Engineer: What surface does this minibinder cover on its target, repressor protein CI?

The target sequence is MAVSRDPHSILTQSIRFLGDDKLTMTLKMLRVGKGLSQTELGKEIGVSQTTISAWEQGLSKPSSRNIYALAQLYAIDPSVIFDALFKQKS

The starting binder is PSPMERVFRFLASQIESYSEAVLIDLREIVEDVLRLHPGISPSMRRLLERMLRLLRRVIRRKKRARIAAGGPPPPAANQ

Co-folded model of the target and the binder:
Amino acid sequence: MAVSRDPHSILTQSIRFLGDDKLTMTLKMLRVGKGLSQTELGKEIGVSQTTISAWEQGLSKPSSRNIYALAQLYAIDPSVIFDALFKQKS
Amino acid sequence: PSPMERVFRFLASQIESYSEAVLIDLREIVEDVLRLHPGISPSMRRLLERMLRLLRRVIRRKKRARIAAGGPPPPAANQ
Repeated sequence: MAVSRDPHSILTQSIRFLGDDKLTMTLKMLRVGKGLSQTELGKEIGVSQTTISAWEQGLSKPSSRNIYALAQLYAIDPSVIFDALFKQKS
Repeated sequence: PSPMERVFRFLASQIESYSEAVLIDLREIVEDVLRLHPGISPSMRRLLERMLRLLRRVIRRKKRARIAAGGPPPPAANQ
């Protein structure tokens, strides 16, 4: 397993490993894997905590701009964000 | 120890450093994995159940410490 020196990346990889590599990461898993609360994430990308809660519950979808902001903040490929969105139900 | 046990021990060592809000979110993730993936191996299920027990204990401790200090509750992620 490739392990980043960032402890929060290790949490993300640990969650994925526990799911036997078949588990598709949800938006919530990606955020928690970075050790961020919804409030902290909202501060980082310029949206409200309530907006992030709605995304994670599948009540609304982030815009393309928000998807790329998340990918940049998390240092991951945007496809990971798109995969998480396809696996969530509203 | 197995690779999975090493990952679990590392996560357990890090849980105390996370905020109550992040730990509540992590607890919910573990609960969802146990509920939504019943086909995970028995050894993985036992590890996740151990993690869940630890998370609940640490969250309760942090909650009691916050209340004793008069702090506000963490923002609700799914409440």

Analyst: It lies along the target helix bearing Lys28, Met29, Arg31 and Val32, covers the flanking loops, and reaches residues nearer the N-terminus, including Phe17 and Leu18. Every structure and binding effect discussed here is computed rather than measured.

Engineer: What does Ala21→Glu/Asp25→Asn do in the binder's second helix?

Analyst: It is predicted to weaken binding greatly. Asp25 originally forms a salt bridge with target Arg31 and rests against Lys28 and Val32, while Ala21 grazes target Ser37. The variant has no reliable modelled placement. Losing the charge pair is a plausible cause, but neither substitution is isolated.

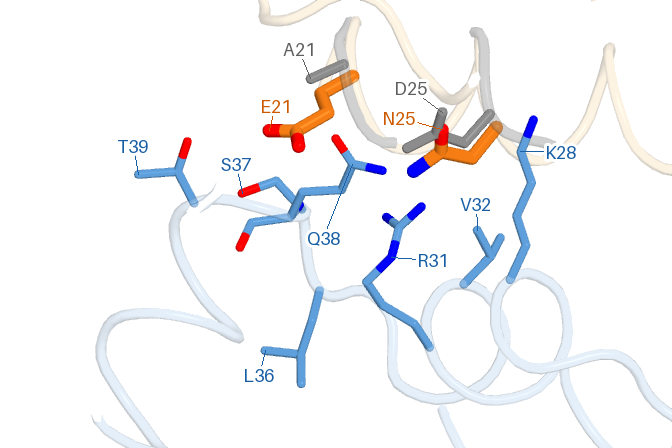
Ala21→Glu/Asp25→Asn is overlaid on the earlier pose, with old side chains gray, new ones orange, and target residues, including Arg31 and Ser37, blue. Throughout, dashed lines are the polar contacts of just the one model drawn; the text follows the consensus of the predictions, so the two can differ.

Engineer: And Ala21→Ser/Met44→Phe?

Analyst: This pair is predicted to strengthen binding and becomes the working design. Ser21 still only grazes target Ser37. In the third helix, Met44 meets target Leu18, whereas Phe44 meets Leu23. The binder shifts, bringing its Met4 against that leucine too. A hydrophobic cluster there may help, though the credit belongs to the pair.

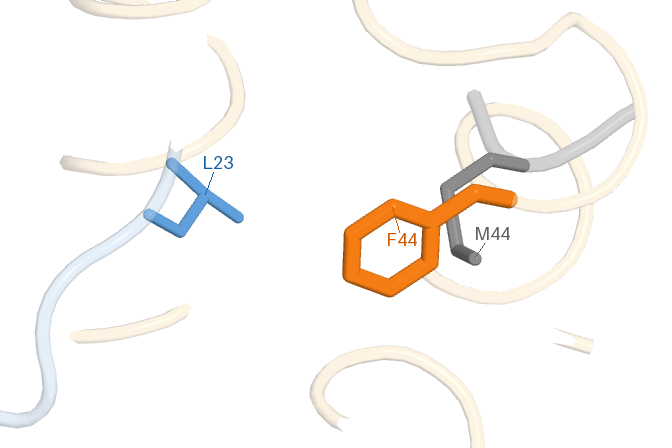
Met44→Phe appears beside target Leu23, with the old binder overlaid on the new pose.

Engineer: What about Gln14→Arg, in the first helix?

Analyst: It is predicted to be advantageous and is carried forward. Neither side chain keeps a consistent contact with the target. Binder Val33 gains contact with target Leu23, but the contacts offer no direct explanation.

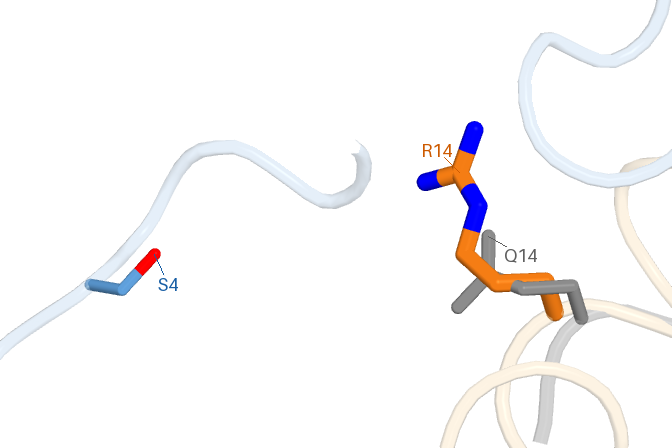
Gln14→Arg is shown with target Ser4.

Engineer: How does Leu11→Met fare in the same helix?

Analyst: It is predicted to strengthen binding, so it joins the working design. Leu11 only brushes target Gly33, while Met11 settles against Val32 and Gly33. Methionine's longer, flexible chain probably reaches this patch better, although binder Met4 and Phe8 lose contact with target Leu18 and Met29, respectively.

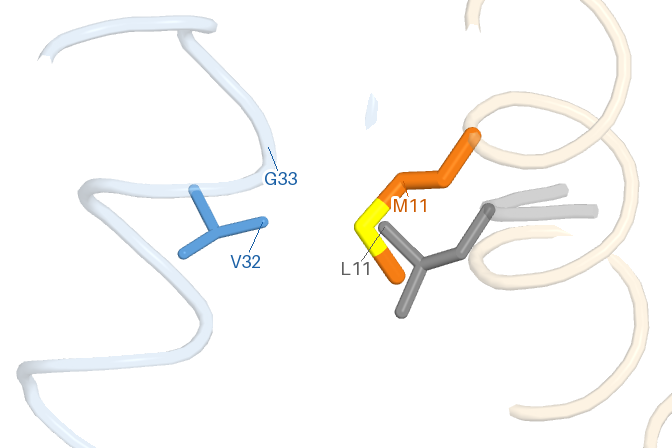
Leu11→Met is shown with target Val32 and Gly33.

Engineer: What happens with Asp25→Leu?

Analyst: The substitution is predicted to be severely damaging. Aspartate pairs with target Arg31 and lies against Lys28, whereas the variant cannot be placed with confidence. Leucine offers no negative charge, which suggests that hydrophobic bulk cannot replace the salt bridge.

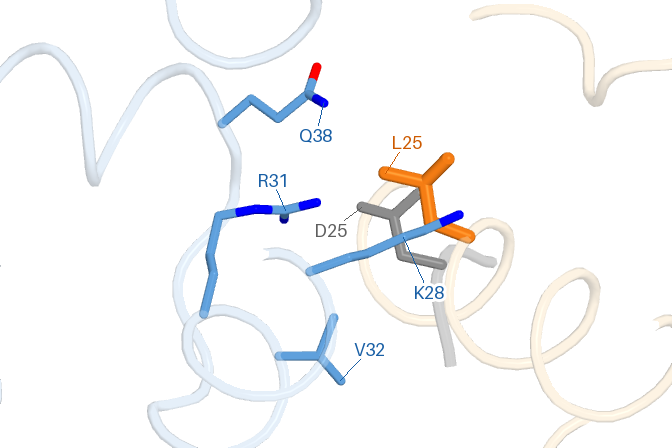
Asp25→Leu is overlaid on the earlier pose near target Lys28, Arg31 and Val32.

Engineer: And Phe44→Tyr?

Analyst: Binding is predicted to weaken sharply. Phe44 contacts target Leu23, but Tyr44 lies against Leu18 in a shifted pose. Binder Met4 leaves target Leu23, Thr24 and Met25, while new contacts form with target His8 and Leu11. The added hydroxyl may be unsuited to the nonpolar cluster around Leu23.

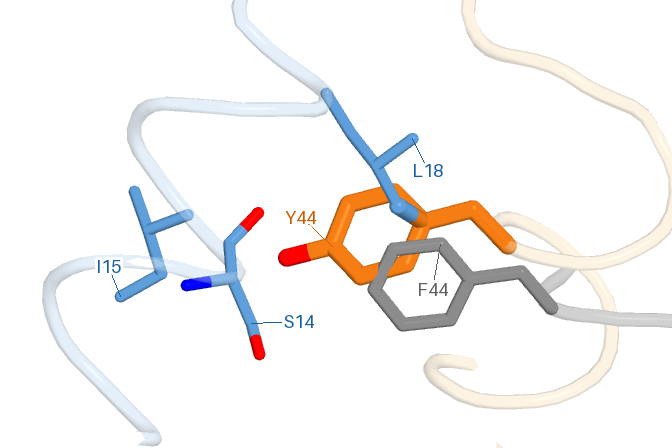
Phe44→Tyr appears near target Ser14, Ile15 and Leu18, with the old binder overlaid on the new pose.

Engineer: What comes of Ile29→Phe/Val33→Ser, in the second helix?

Analyst: Together they are predicted to be highly damaging. Ile29 sits against target Lys28, Met29 and Val32, and Val33 against target Leu23; the variant has no dependable pose. The ring could crowd the target helix, or serine could remove useful hydrophobic surface.

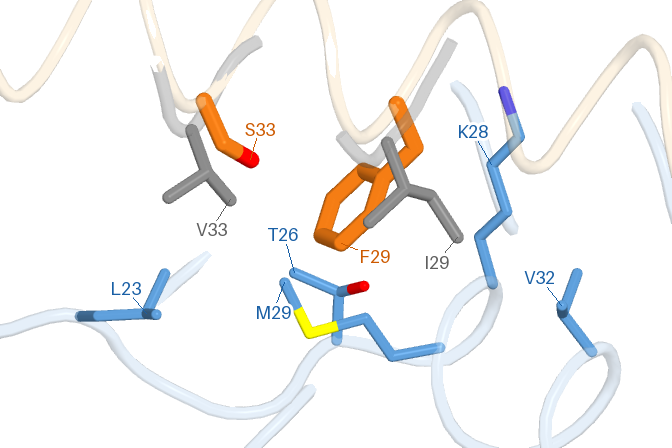
Ile29→Phe/Val33→Ser is overlaid on the earlier pose near target Leu23, Lys28, Met29 and Val32.

Engineer: How about Glu28→Asp/Phe44→Tyr?

Analyst: This variant is predicted to weaken binding greatly. Binder Asp28 keeps the salt bridge to target Lys28. Tyr44 again trades target Leu23 for Leu18, also touching Phe17, and binder Met4 loses its loop contacts as the pose shifts. Tyrosine is the likely cause, given its effect alone.

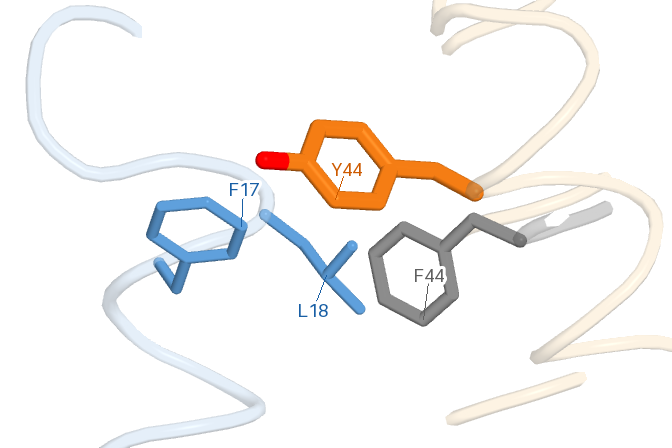
Phe44→Tyr appears near target Phe17 and Leu18, with the old binder overlaid on the new pose.

Engineer: What does Ile29→Leu/His37→Arg do?

Analyst: It is predicted to weaken binding. Leu29 touches the same target residues as isoleucine. In the binder's loop, His37 rests on target Leu23, whereas Arg37 only skims Leu18 and Asp20. Binder Met4 also loses target Leu23 and Thr24. Poorer coverage of that loop may be responsible, though either substitution could contribute.

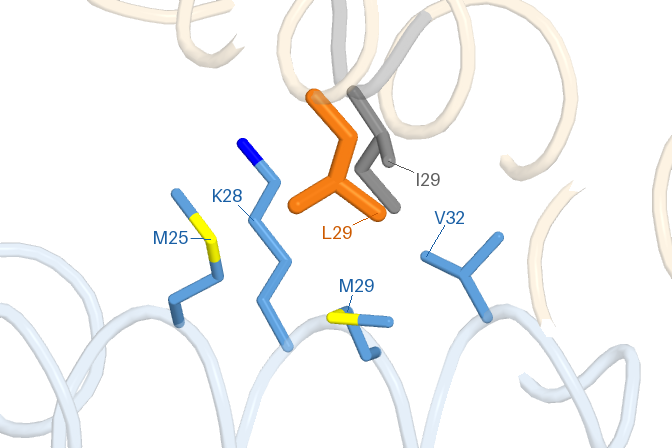
Ile29→Leu is shown with target Met25, Lys28, Met29 and Val32.

Engineer: And Asp25→Arg?

Analyst: A large weakening of binding is predicted. The acidic partner of target Arg31 is gone, and no trustworthy pose emerges. A positive side chain would probably be repelled by the target's Arg31 and Lys28.

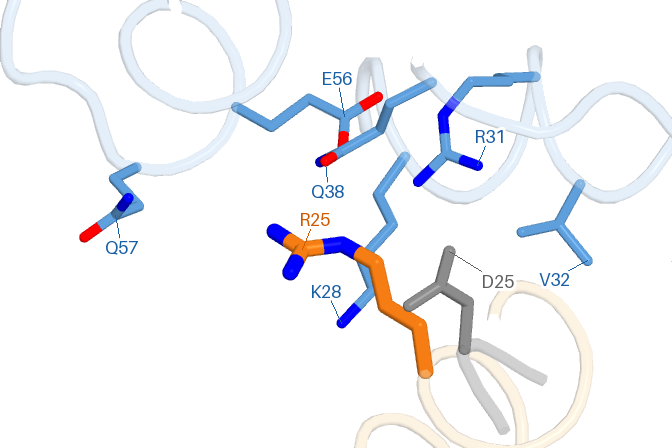
Asp25→Arg is overlaid on the earlier pose near target Lys28, Arg31 and Glu56.

Engineer: What is the effect of Pro3→Ile/Tyr18→Leu?

Analyst: The pair is predicted to be very damaging. Tyr18, in a binder loop, hydrogen-bonds to the backbone of target Gly33 and lies against Gly35. Leucine's side chain cannot make that bond and scarcely reaches Gly35. In the first helix, Ile3 finds target Phe17 where proline has no lasting contact, and the binder shifts, pulling its Met4 off the target loop. Either change might favor that shift.

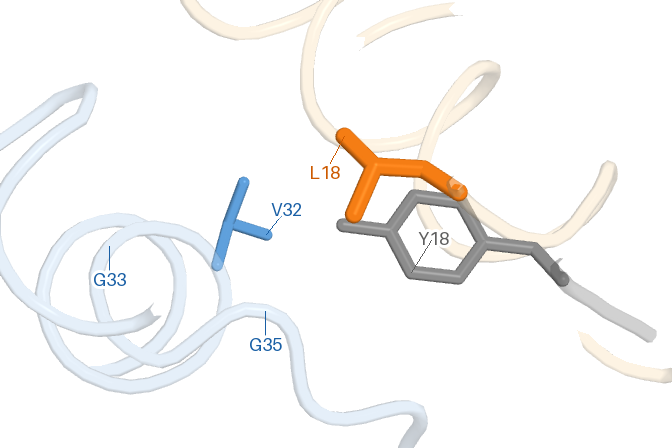
Tyr18→Leu is shown with target Val32, Gly33 and Gly35.

Engineer: How does Phe10→Tyr/Glu28→Asp compare?

Analyst: It is predicted to be tolerated, with no clear gain, so the working design stays. Either ring at binder position 10 only brushes target Gly33. The shorter Asp28 loses the salt bridge to target Lys28 here, suggesting that this bridge is dispensable.

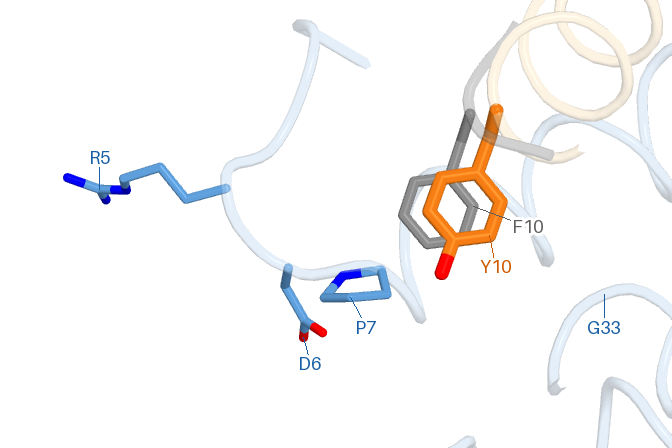
Phe10→Tyr is shown with target Arg5, Asp6, Pro7 and Gly33.

Engineer: What about Asp25→Pro/Leu26→Phe?

Analyst: These are predicted to weaken binding severely. Asp25 pairs with target Arg31 and Leu26 meets target Val32, but the variant's placement is uncertain. Proline removes the charge and may distort the helix, while phenylalanine may be too bulky.

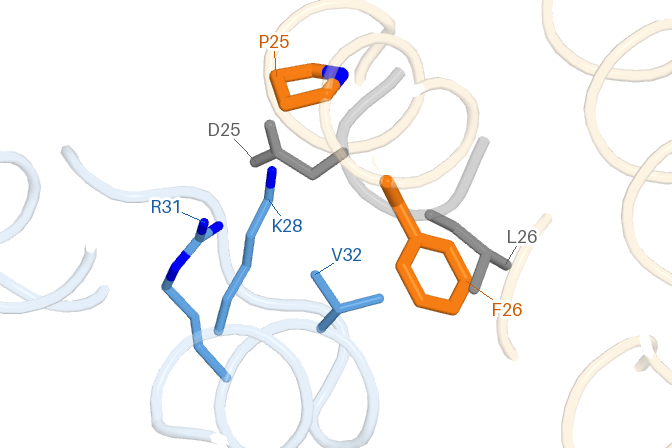
Asp25→Pro/Leu26→Phe is overlaid on the earlier pose near target Lys28, Arg31 and Val32.

Engineer: And Ser43→Arg/Phe44→Met, in the third helix?

Analyst: Predicted binding is about the same, and the pair is not adopted. Neither residue at position 43 engages the target consistently. Met44 touches target Leu23 more lightly than phenylalanine does, but binder Ile40 gains contact there and may compensate. An aromatic ring thus seems unnecessary in this combination.

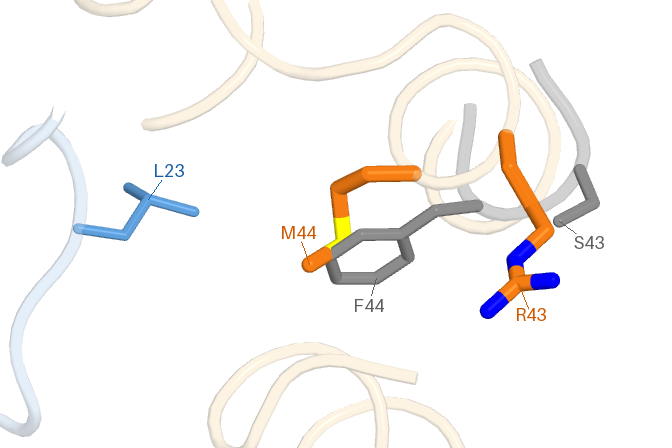
Ser43→Arg/Phe44→Met is shown with target Leu23.

Engineer: What follows from Phe10→Leu/Leu26→Arg?

Analyst: The variant is predicted to be strongly damaging, and it yields no convincing pose. Phe10 only skims target Gly33, whereas Leu26 sits against target Val32. Putting a charge on that nonpolar surface is the likelier problem, though it is not tested alone.

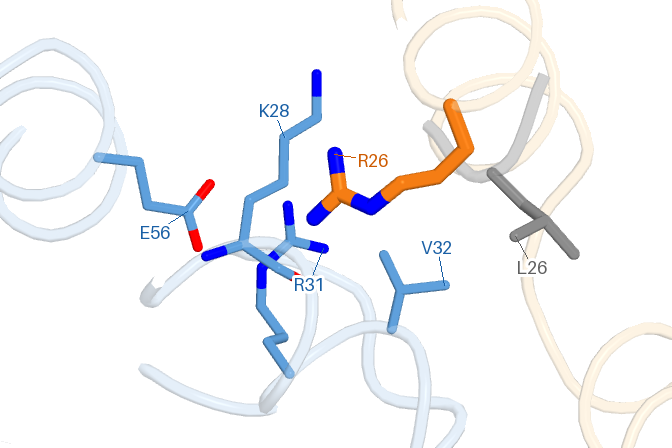
Leu26→Arg is overlaid on the earlier pose near target Lys28, Arg31 and Val32.

Engineer: How does Glu28→Pro fare?

Analyst: It is predicted to weaken binding. The salt bridge to target Lys28 disappears, and proline makes no lasting contact. Since an aspartate variant loses that bridge without evident cost, disturbance of the binder's second helix is the more plausible reason.

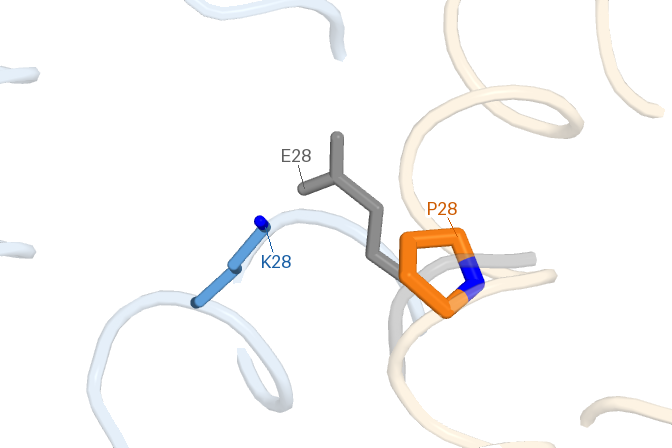
Glu28→Pro is shown with target Lys28.

Engineer: And Phe10→Tyr alone?

Analyst: It is predicted to be tolerated, leaving binding essentially unchanged, and is not kept. Tyrosine grazes target Gly33, as phenylalanine does, and also Ile10. This position seems peripheral enough to accommodate a hydroxyl.

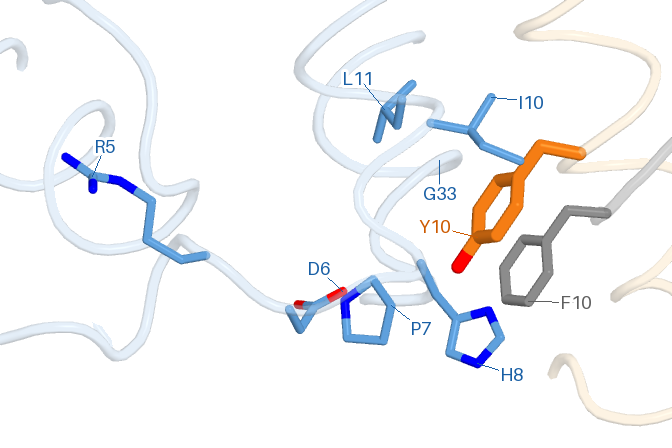
Phe10→Tyr is shown with target residues including Pro7, Ile10 and Gly33.

Engineer: Which design comes out best overall?

Analyst: The one carrying Leu11→Met/Gln14→Arg/Ala21→Ser/Met44→Phe. It is predicted to bind far better than the starting design, with a confidently modelled interface.

Its sequence is PSPMERVFRFMASRIESYSESVLIDLREIVEDVLRLHPGISPSFRRLLERMLRLLRRVIRRKKRARIAAGGPPPPAANQ

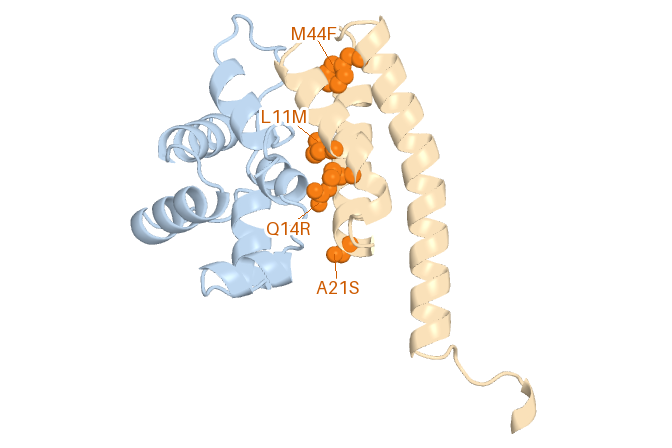
The final complex has the target in pale blue and the binder in pale orange, with side chains that differ from the start as orange spheres.

Engineer: So what does this target want from a binder?

Analyst: The predictions favor aspartate at binder position 25, facing target Arg31; every variant replacing it fares much worse. Beside it, they favor aliphatic side chains, with binder Val22, Leu26 and Ile29 gathered around target Val32 and Met11 reaching the same patch. Binder Tyr18 adds a hydrogen bond to the backbone of target Gly33.

They also favor a mostly nonpolar cover over target Leu23, supplied by binder Met4, Val33, His37 and Phe44. The evidence for binder positions 18, 26, 29, 33 and 37 comes from paired substitutions, and for 4 and 22 from contacts alone. Binder position 10 accepts phenylalanine or tyrosine, and 28 appears to accept either acid.

The predictions argue against tyrosine at binder position 44, proline in the second helix and, more tentatively, arginine facing target Val32 or Leu23. Poses that give up the target's Leu23 loop for its Phe17 and Leu18 are also disfavored, even when they make new contacts.